The target is a UspA domain-containing protein from Pedobacter.

Target sequence: MNTKKKASTKMILMLTEFSNRDKNATDAALKLAAKLGLNLMLLHAYPITVNAQSNARIENTKYLSEIDRHFDCEKERLLELLKTNYGGVSQPIIKSYSGEGSLSENVCGILEKEDIVMIVMGGRPARDNDYLFCTEIDEILYKTPRPVLIIPEKMGLEI

Starting minibinder: MKKQVLKIAQILADSDNVEIIDEKIKDGIIKLELLVGNHYFRAEFDEDGKPLVIEYFSELFEKN

Backbone model:
């Protein structure tokens, strides 16, 4: 059996859409992981794609490749931030996960498999600033047994 | 329970100076407003004291 780090199995879960609007929340999640001796998992949920005529699911290989590229870029950025700002503190392991379906379903699935102590998310305006954005956040707040930290796009915090 | 939320806010604000500036209960939810250094946070807890949400605000102009 491979030995896992005892204190390092606990993670902060950062919910990302890979937008600049998430940058402050992601940086805050990294700071908390470093200062609290936790790891970090980045989670991205992507929509289900179906064939309209057959109602069959379509494999979305191009979308998945783009998600992997975004995760790689974000991990590189966060590792550099960790080195420059938090090098004298613990060194969190940064993991990534992407899942098909709704954000709340993916969050609940991760909570069943991983020891998540806190969820972090940015303010998420809908593409057209409608009720759907509020509903997604409300579903997370309603369904999760873990505290949710909300960090807006604009903030005066030094991360 | 409140201890974890204060620690999180202190880390984010880079300050140990914590002031609870408001505490109220509405519909079974405990709502705190915190000033940590120069930064405002809101936190909500269920009736058992379990933290539900922590929200950072920009430094807001105070309400009337």

All structures and binding changes here are a computational model's predictions, not observations.

Compared with the starting design, the binder carrying I8F+F41N showed a large loss of predicted affinity. In the first helix, Ile8 had rested against target Leu32 and Met118. Phe8 traded Leu32 for Leu36 and the binder shifted, suggesting the ring fitted poorly. Asn41 also gave up a faint contact with target Leu157.

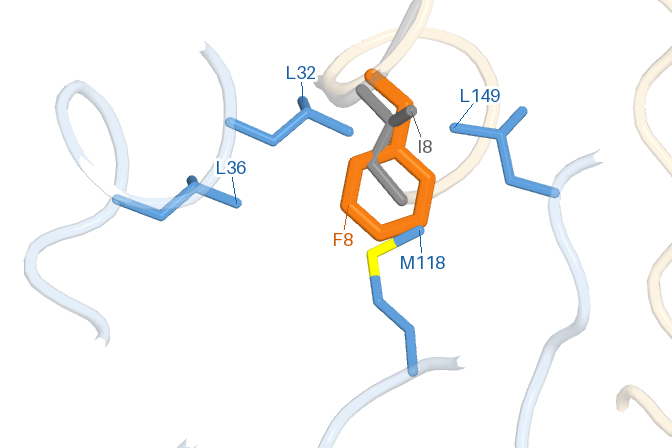
I8F, old side chain gray and new orange, with target Leu32, Leu36, Met118 and Leu149 in blue. Each close-up shows one of several predicted models, with close polar atoms joined by dashes; only those that persist from model to model count as bonds in the text.

The K50E+E62K form was predicted to perform on a par with the running best, still the starting design. Neither loop position held a steady target contact before or after, which probably explains why reversing their charges mattered little.

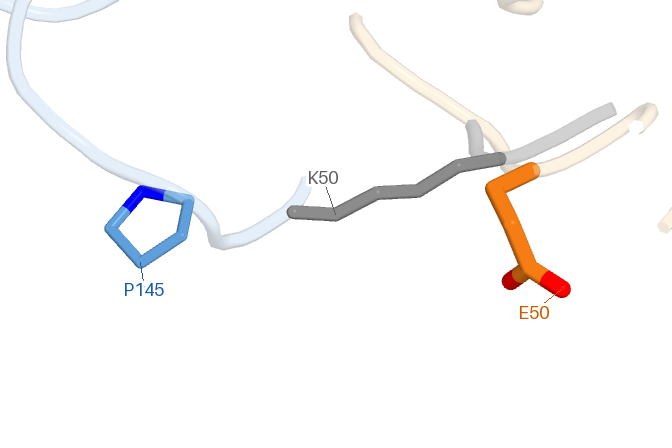
K50E beside target Pro145.

For predicted binding, P51D+L52I was detrimental. Pro51 had leaned on target Pro147, whereas Asp51 only grazed target Leu141. Ile52 took over the Pro147 contact and kept its backbone hydrogen bond to target Val148, but the binder moved and its helix lost contacts with target Lys31 and Leu36.

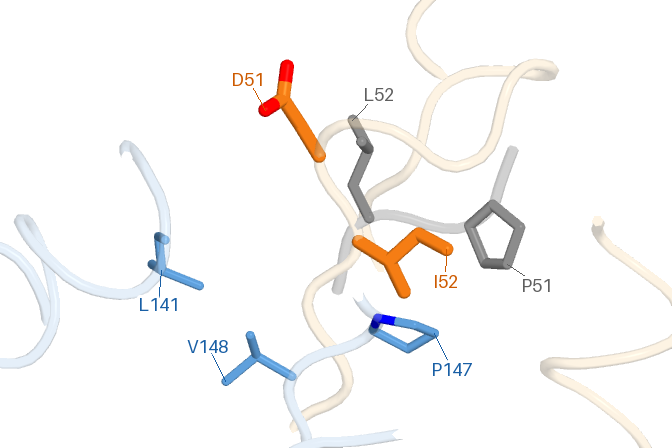
P51D+L52I with target Leu141, Pro147 and Val148.

For L12W+E55V, the computed verdict was strongly detrimental, with no reliable placement on the target. Leu12, in the first helix, had nestled among target Ala28, Leu32 and Leu149. Tryptophan may be too bulky for that space, though the edit at strand position 55 could have contributed.

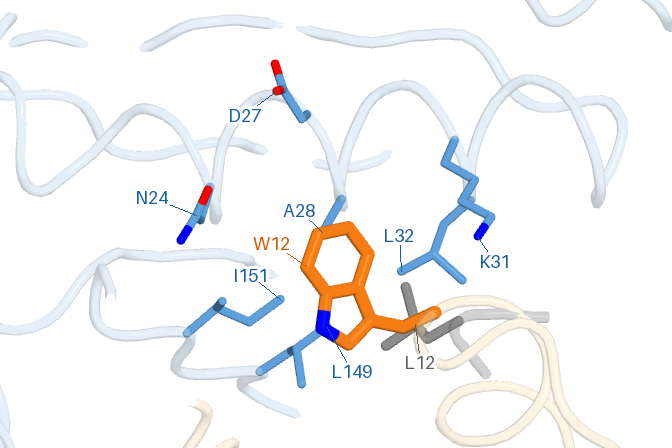
L12W with target Ala28, Lys31, Leu32 and Leu149.

In the L12A+E55Y variant, predicted binding was far weaker than in the running best. Ala12 lost leucine's hydrophobic contacts, and in the shifted complex binder Asp14 lost its salt bridge to target Lys31. Tyr55 gained packing against target Ile150, apparently too little to compensate.

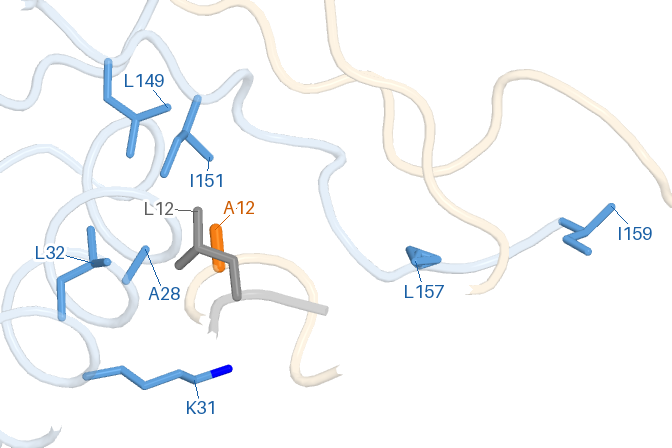
L12A with target Ala28, Lys31, Leu32 and Leu149.

Relative to the running best, L12G+L52M showed a steep drop in predicted affinity, and its position on the target was uncertain. Glycine offers nothing to fill Leu12's space and tends to destabilize helices, making it the likelier cause, although Met52 was not tested alone.

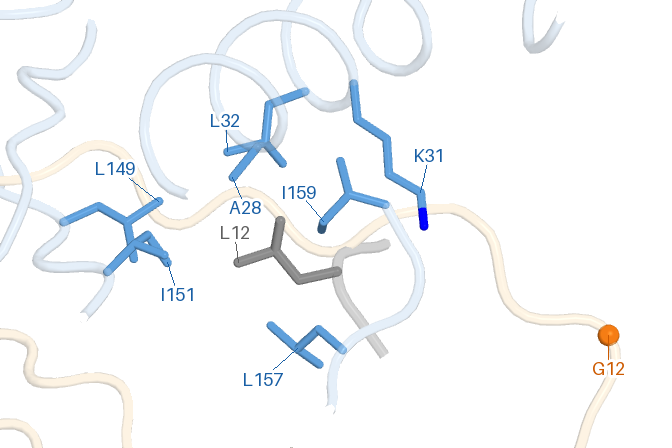
L12G laid onto the earlier pose, with target Ala28, Leu32 and Leu149.

The I8E+I54M form was predicted to perform far worse than the running best, with no dependable binding arrangement. Glu8 put a charge where isoleucine had met hydrophobic target Leu32 and Met118. Ile54 had paired its backbone with target Val148 and Ile150 while touching Leu149, and methionine is less inclined to form a strand. Either edit could have hurt.

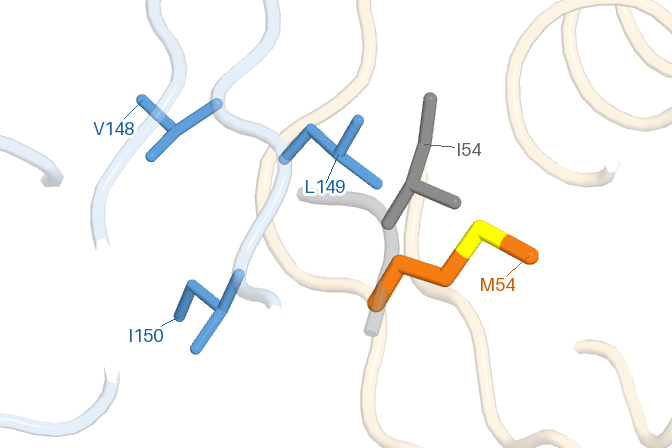
I54M laid onto the earlier pose, with target Val148, Leu149 and Ile150.

As far as modelled binding went, I11V+P51E was very detrimental. Helix residue Ile11 had spanned target Lys31, Leu32, Lys35 and Leu36, with a backbone hydrogen bond to Lys31. The shorter valine kept only Leu32 and Lys35. Glu51 lost target Pro147 and the binder shifted, so thinner packing at both sites may have mattered.

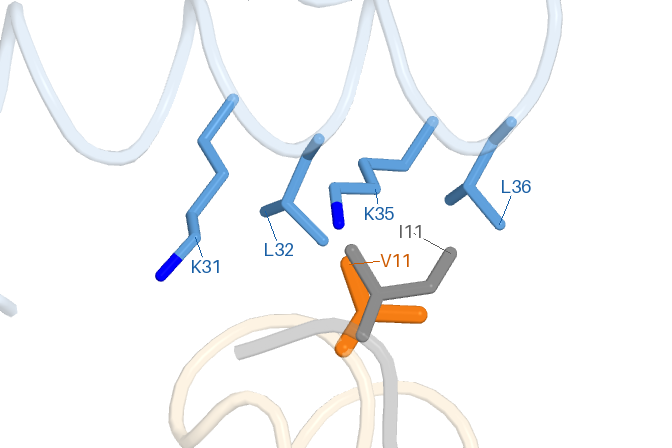
I11V with target Lys31, Leu32, Lys35 and Leu36.

The computed verdict on K50D+V53L was inconsequential, and the starting design stayed the running best. Position 50 remained out of steady contact. On the fourth strand, Leu53 kept valine's contact with target Ile150 and exchanged Leu141 for Val148, seemingly an even hydrophobic trade.

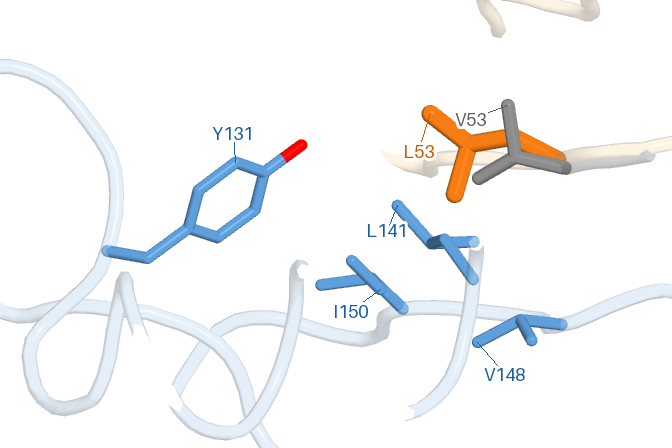
V53L with target Tyr131, Leu141, Val148 and Ile150.

With H39Y+V53F, predicted binding was weaker than in the running best. Tyr39 lost histidine's contact with target Leu157, and Phe53 retained only target Ile150. The binder shifted, breaking the backbone bonds from its Leu52 to target Val148 and its Tyr56 to target Ile150. Perhaps the rigid ring at 53 disturbed the strand pairing.

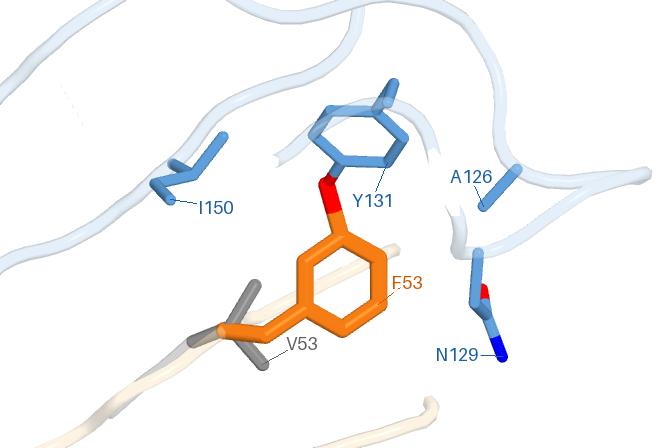
V53F, the old binder laid onto the new pose, with target Ala126, Asn129, Tyr131 and Ile150.

Next to the running best, D14Y+Y56K showed a major loss of predicted affinity and could not be placed reliably. Tyr14 could not reproduce aspartate's salt bridge to target Lys31. Lys56 brought a charge where tyrosine had lain against nonpolar target Pro152, Met155 and Leu157. Both are plausible causes.

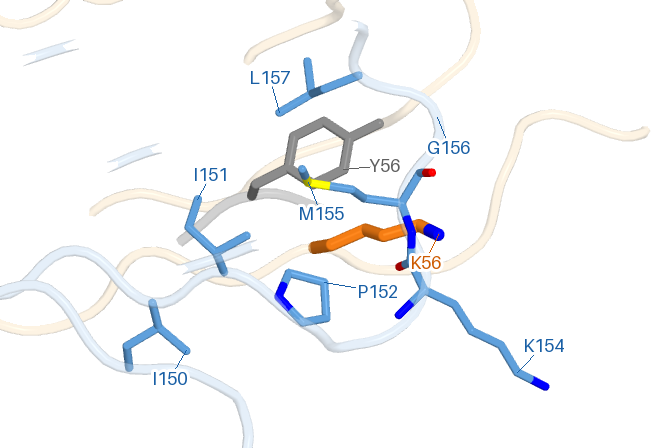
Y56K laid onto the earlier pose, with target Ile150, Pro152, Met155 and Leu157.

The L52K+V53L form was predicted to perform better than the running best, and replaced it. Lys52 kept the backbone pairing with target Val148 and added hydrogen bonds to the backbone of target Leu141 and Thr144, where carbonyl oxygens would suit its amino group. Leu53 touched target Leu141, Val148 and Ile150 together. Since V53L had been neutral alongside K50D, lysine probably drove the gain, though the edits may have cooperated.

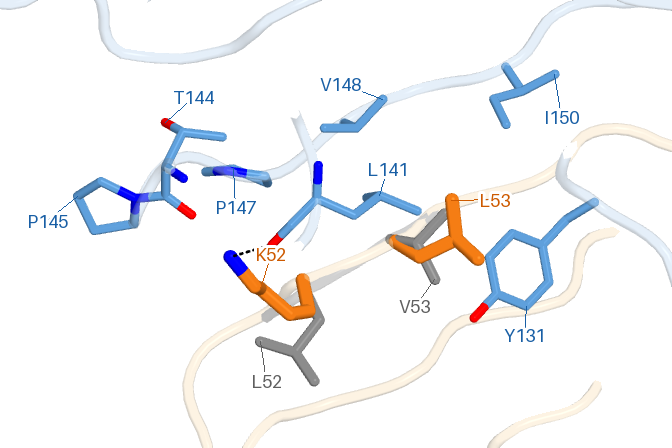
L52K+V53L with target Leu141, Thr144, Val148 and Ile150.

Added to this new running best, I25L+P51L was neutral for predicted binding and was not kept. Position 25 had no lasting target contact either way. Leu51 sat more firmly against target Pro147, which proline now only brushed, but that brought no evident benefit.

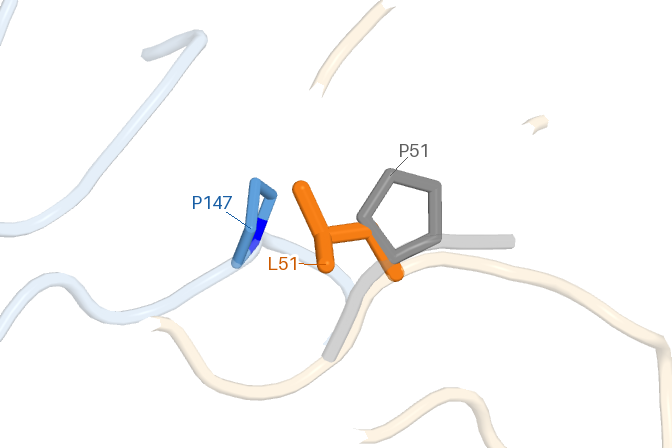
P51L beside target Pro147.

For Y56M+F61Y, the computed verdict was beneficial, and both edits were carried forward. Met56 kept the backbone bond to target Ile150 and contacts with Pro152 and Met155, exchanging Leu157 for Ile151. Binder Ser58 and Leu60 gained contacts with target Pro152 and Gly156 respectively, while binder His39 lost Leu157. Flexible methionine may have let the following loop settle closer. Position 61 made no steady contact, but an indirect effect remains possible.

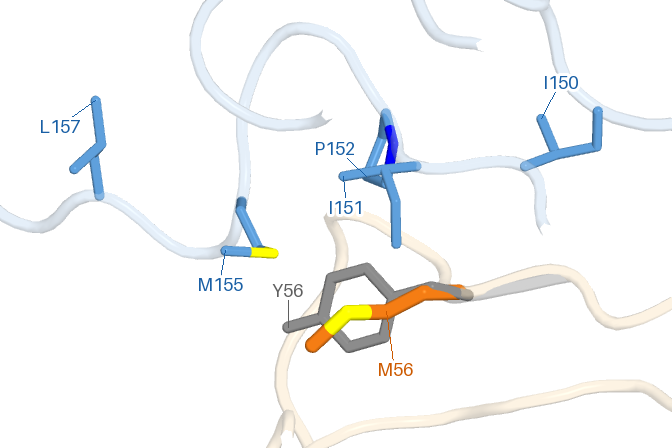
Y56M with target Ile150, Ile151, Pro152, Met155 and Leu157.

In the L12M+S58T variant, predicted binding was weaker than in the running best. Met12 reached target Ala28 and Leu32 but not Leu149. Ser58 had touched target Pro152 and Lys154 and bonded backbone to backbone with Gly156, whereas Thr58 merely skimmed Lys154. Its extra methyl may have been awkward in that loop.

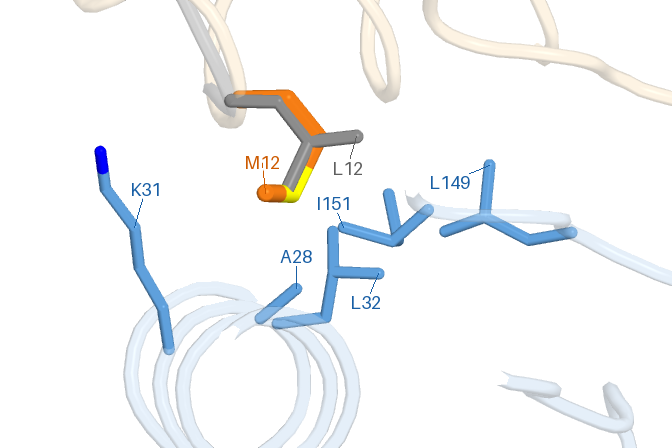
L12M with target Ala28, Leu32 and Leu149.

In comparison to the running best, L12I+P51A showed a large loss of predicted affinity. Ile12 touched only target Leu32, suggesting that branching near the backbone spoils leucine's fit despite the equal size. Ala51 had no steady contact, and binder Met56, Ser58 and Leu60 lost packing around target Pro152 and Gly156.

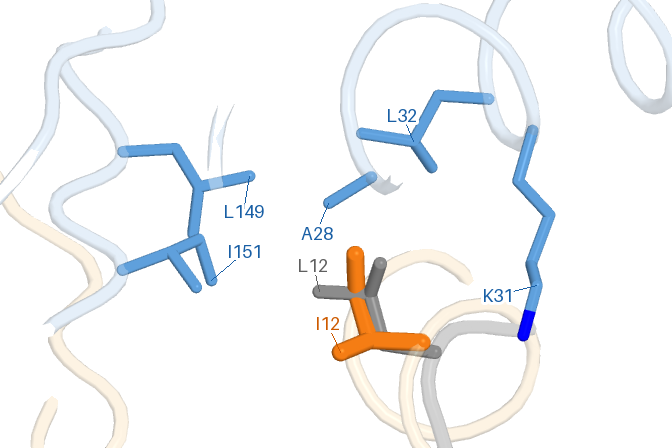
L12I with target Ala28, Leu32 and Leu149.

The I11W+P51V form was predicted to perform far worse than the running best. Trp11 kept most of isoleucine's contacts but lost its packing against target Lys31, while Val51 met target Pro147. The binder shifted and its Ser58 and Leu60 lost packing, perhaps displaced by the bulky ring. The local contacts alone do not explain so large a drop.

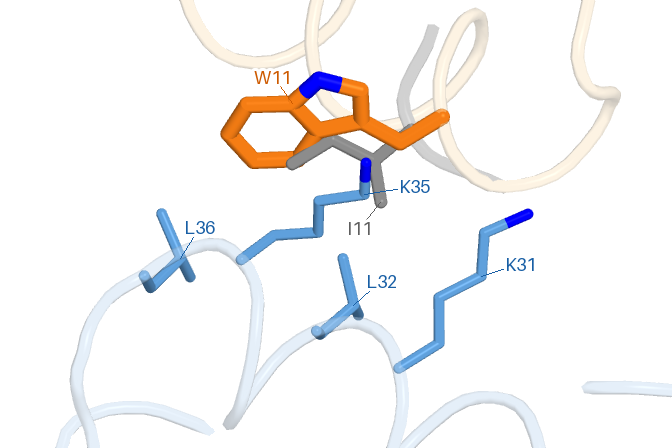
I11W with target Lys31, Leu32, Lys35 and Leu36.

The best design overall carried L52K+V53L+Y56M+F61Y. It was predicted to bind far better than the start, with a confidently modelled interface.

Final sequence: MKKQVLKIAQILADSDNVEIIDEKIKDGIIKLELLVGNHYFRAEFDEDGKPKLIEMFSELYEKN

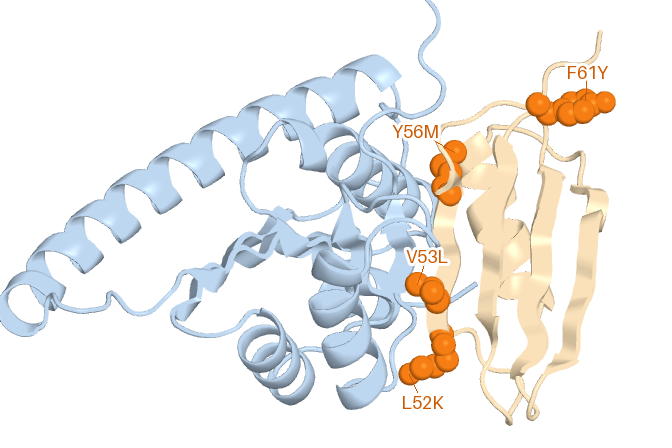
The final complex, target pale blue and binder pale orange, with side chains that differ from the start as orange spheres.

For this target, the predictions favor a hydrophobic helix face combined with a paired strand. On the helix, binder Ile8, Ile11 and Leu12 cover the patch formed by target Ala28, Leu32, Leu36, Met118 and Leu149, with binder Asp14 nearby to meet target Lys31. Every variant that altered these positions fared worse, including those with larger, smaller or similarly sized replacements for Leu12, although each also carried another edit.

On the strand, the predictions favor backbone bonds from binder positions 52, 54 and 56 to target Val148 and Ile150. The preferred side chains were lysine at 52 to reach the target backbone, aliphatic residues at 53 and 54, and methionine at 56, followed by a small serine at 58. Binder positions 25, 50 and 62 tolerated the changes tried. The edits to be wary of are bulky rings at 8, 11, 12 or 53, charges at 8, 51 or 56, and removal of the acid at 14.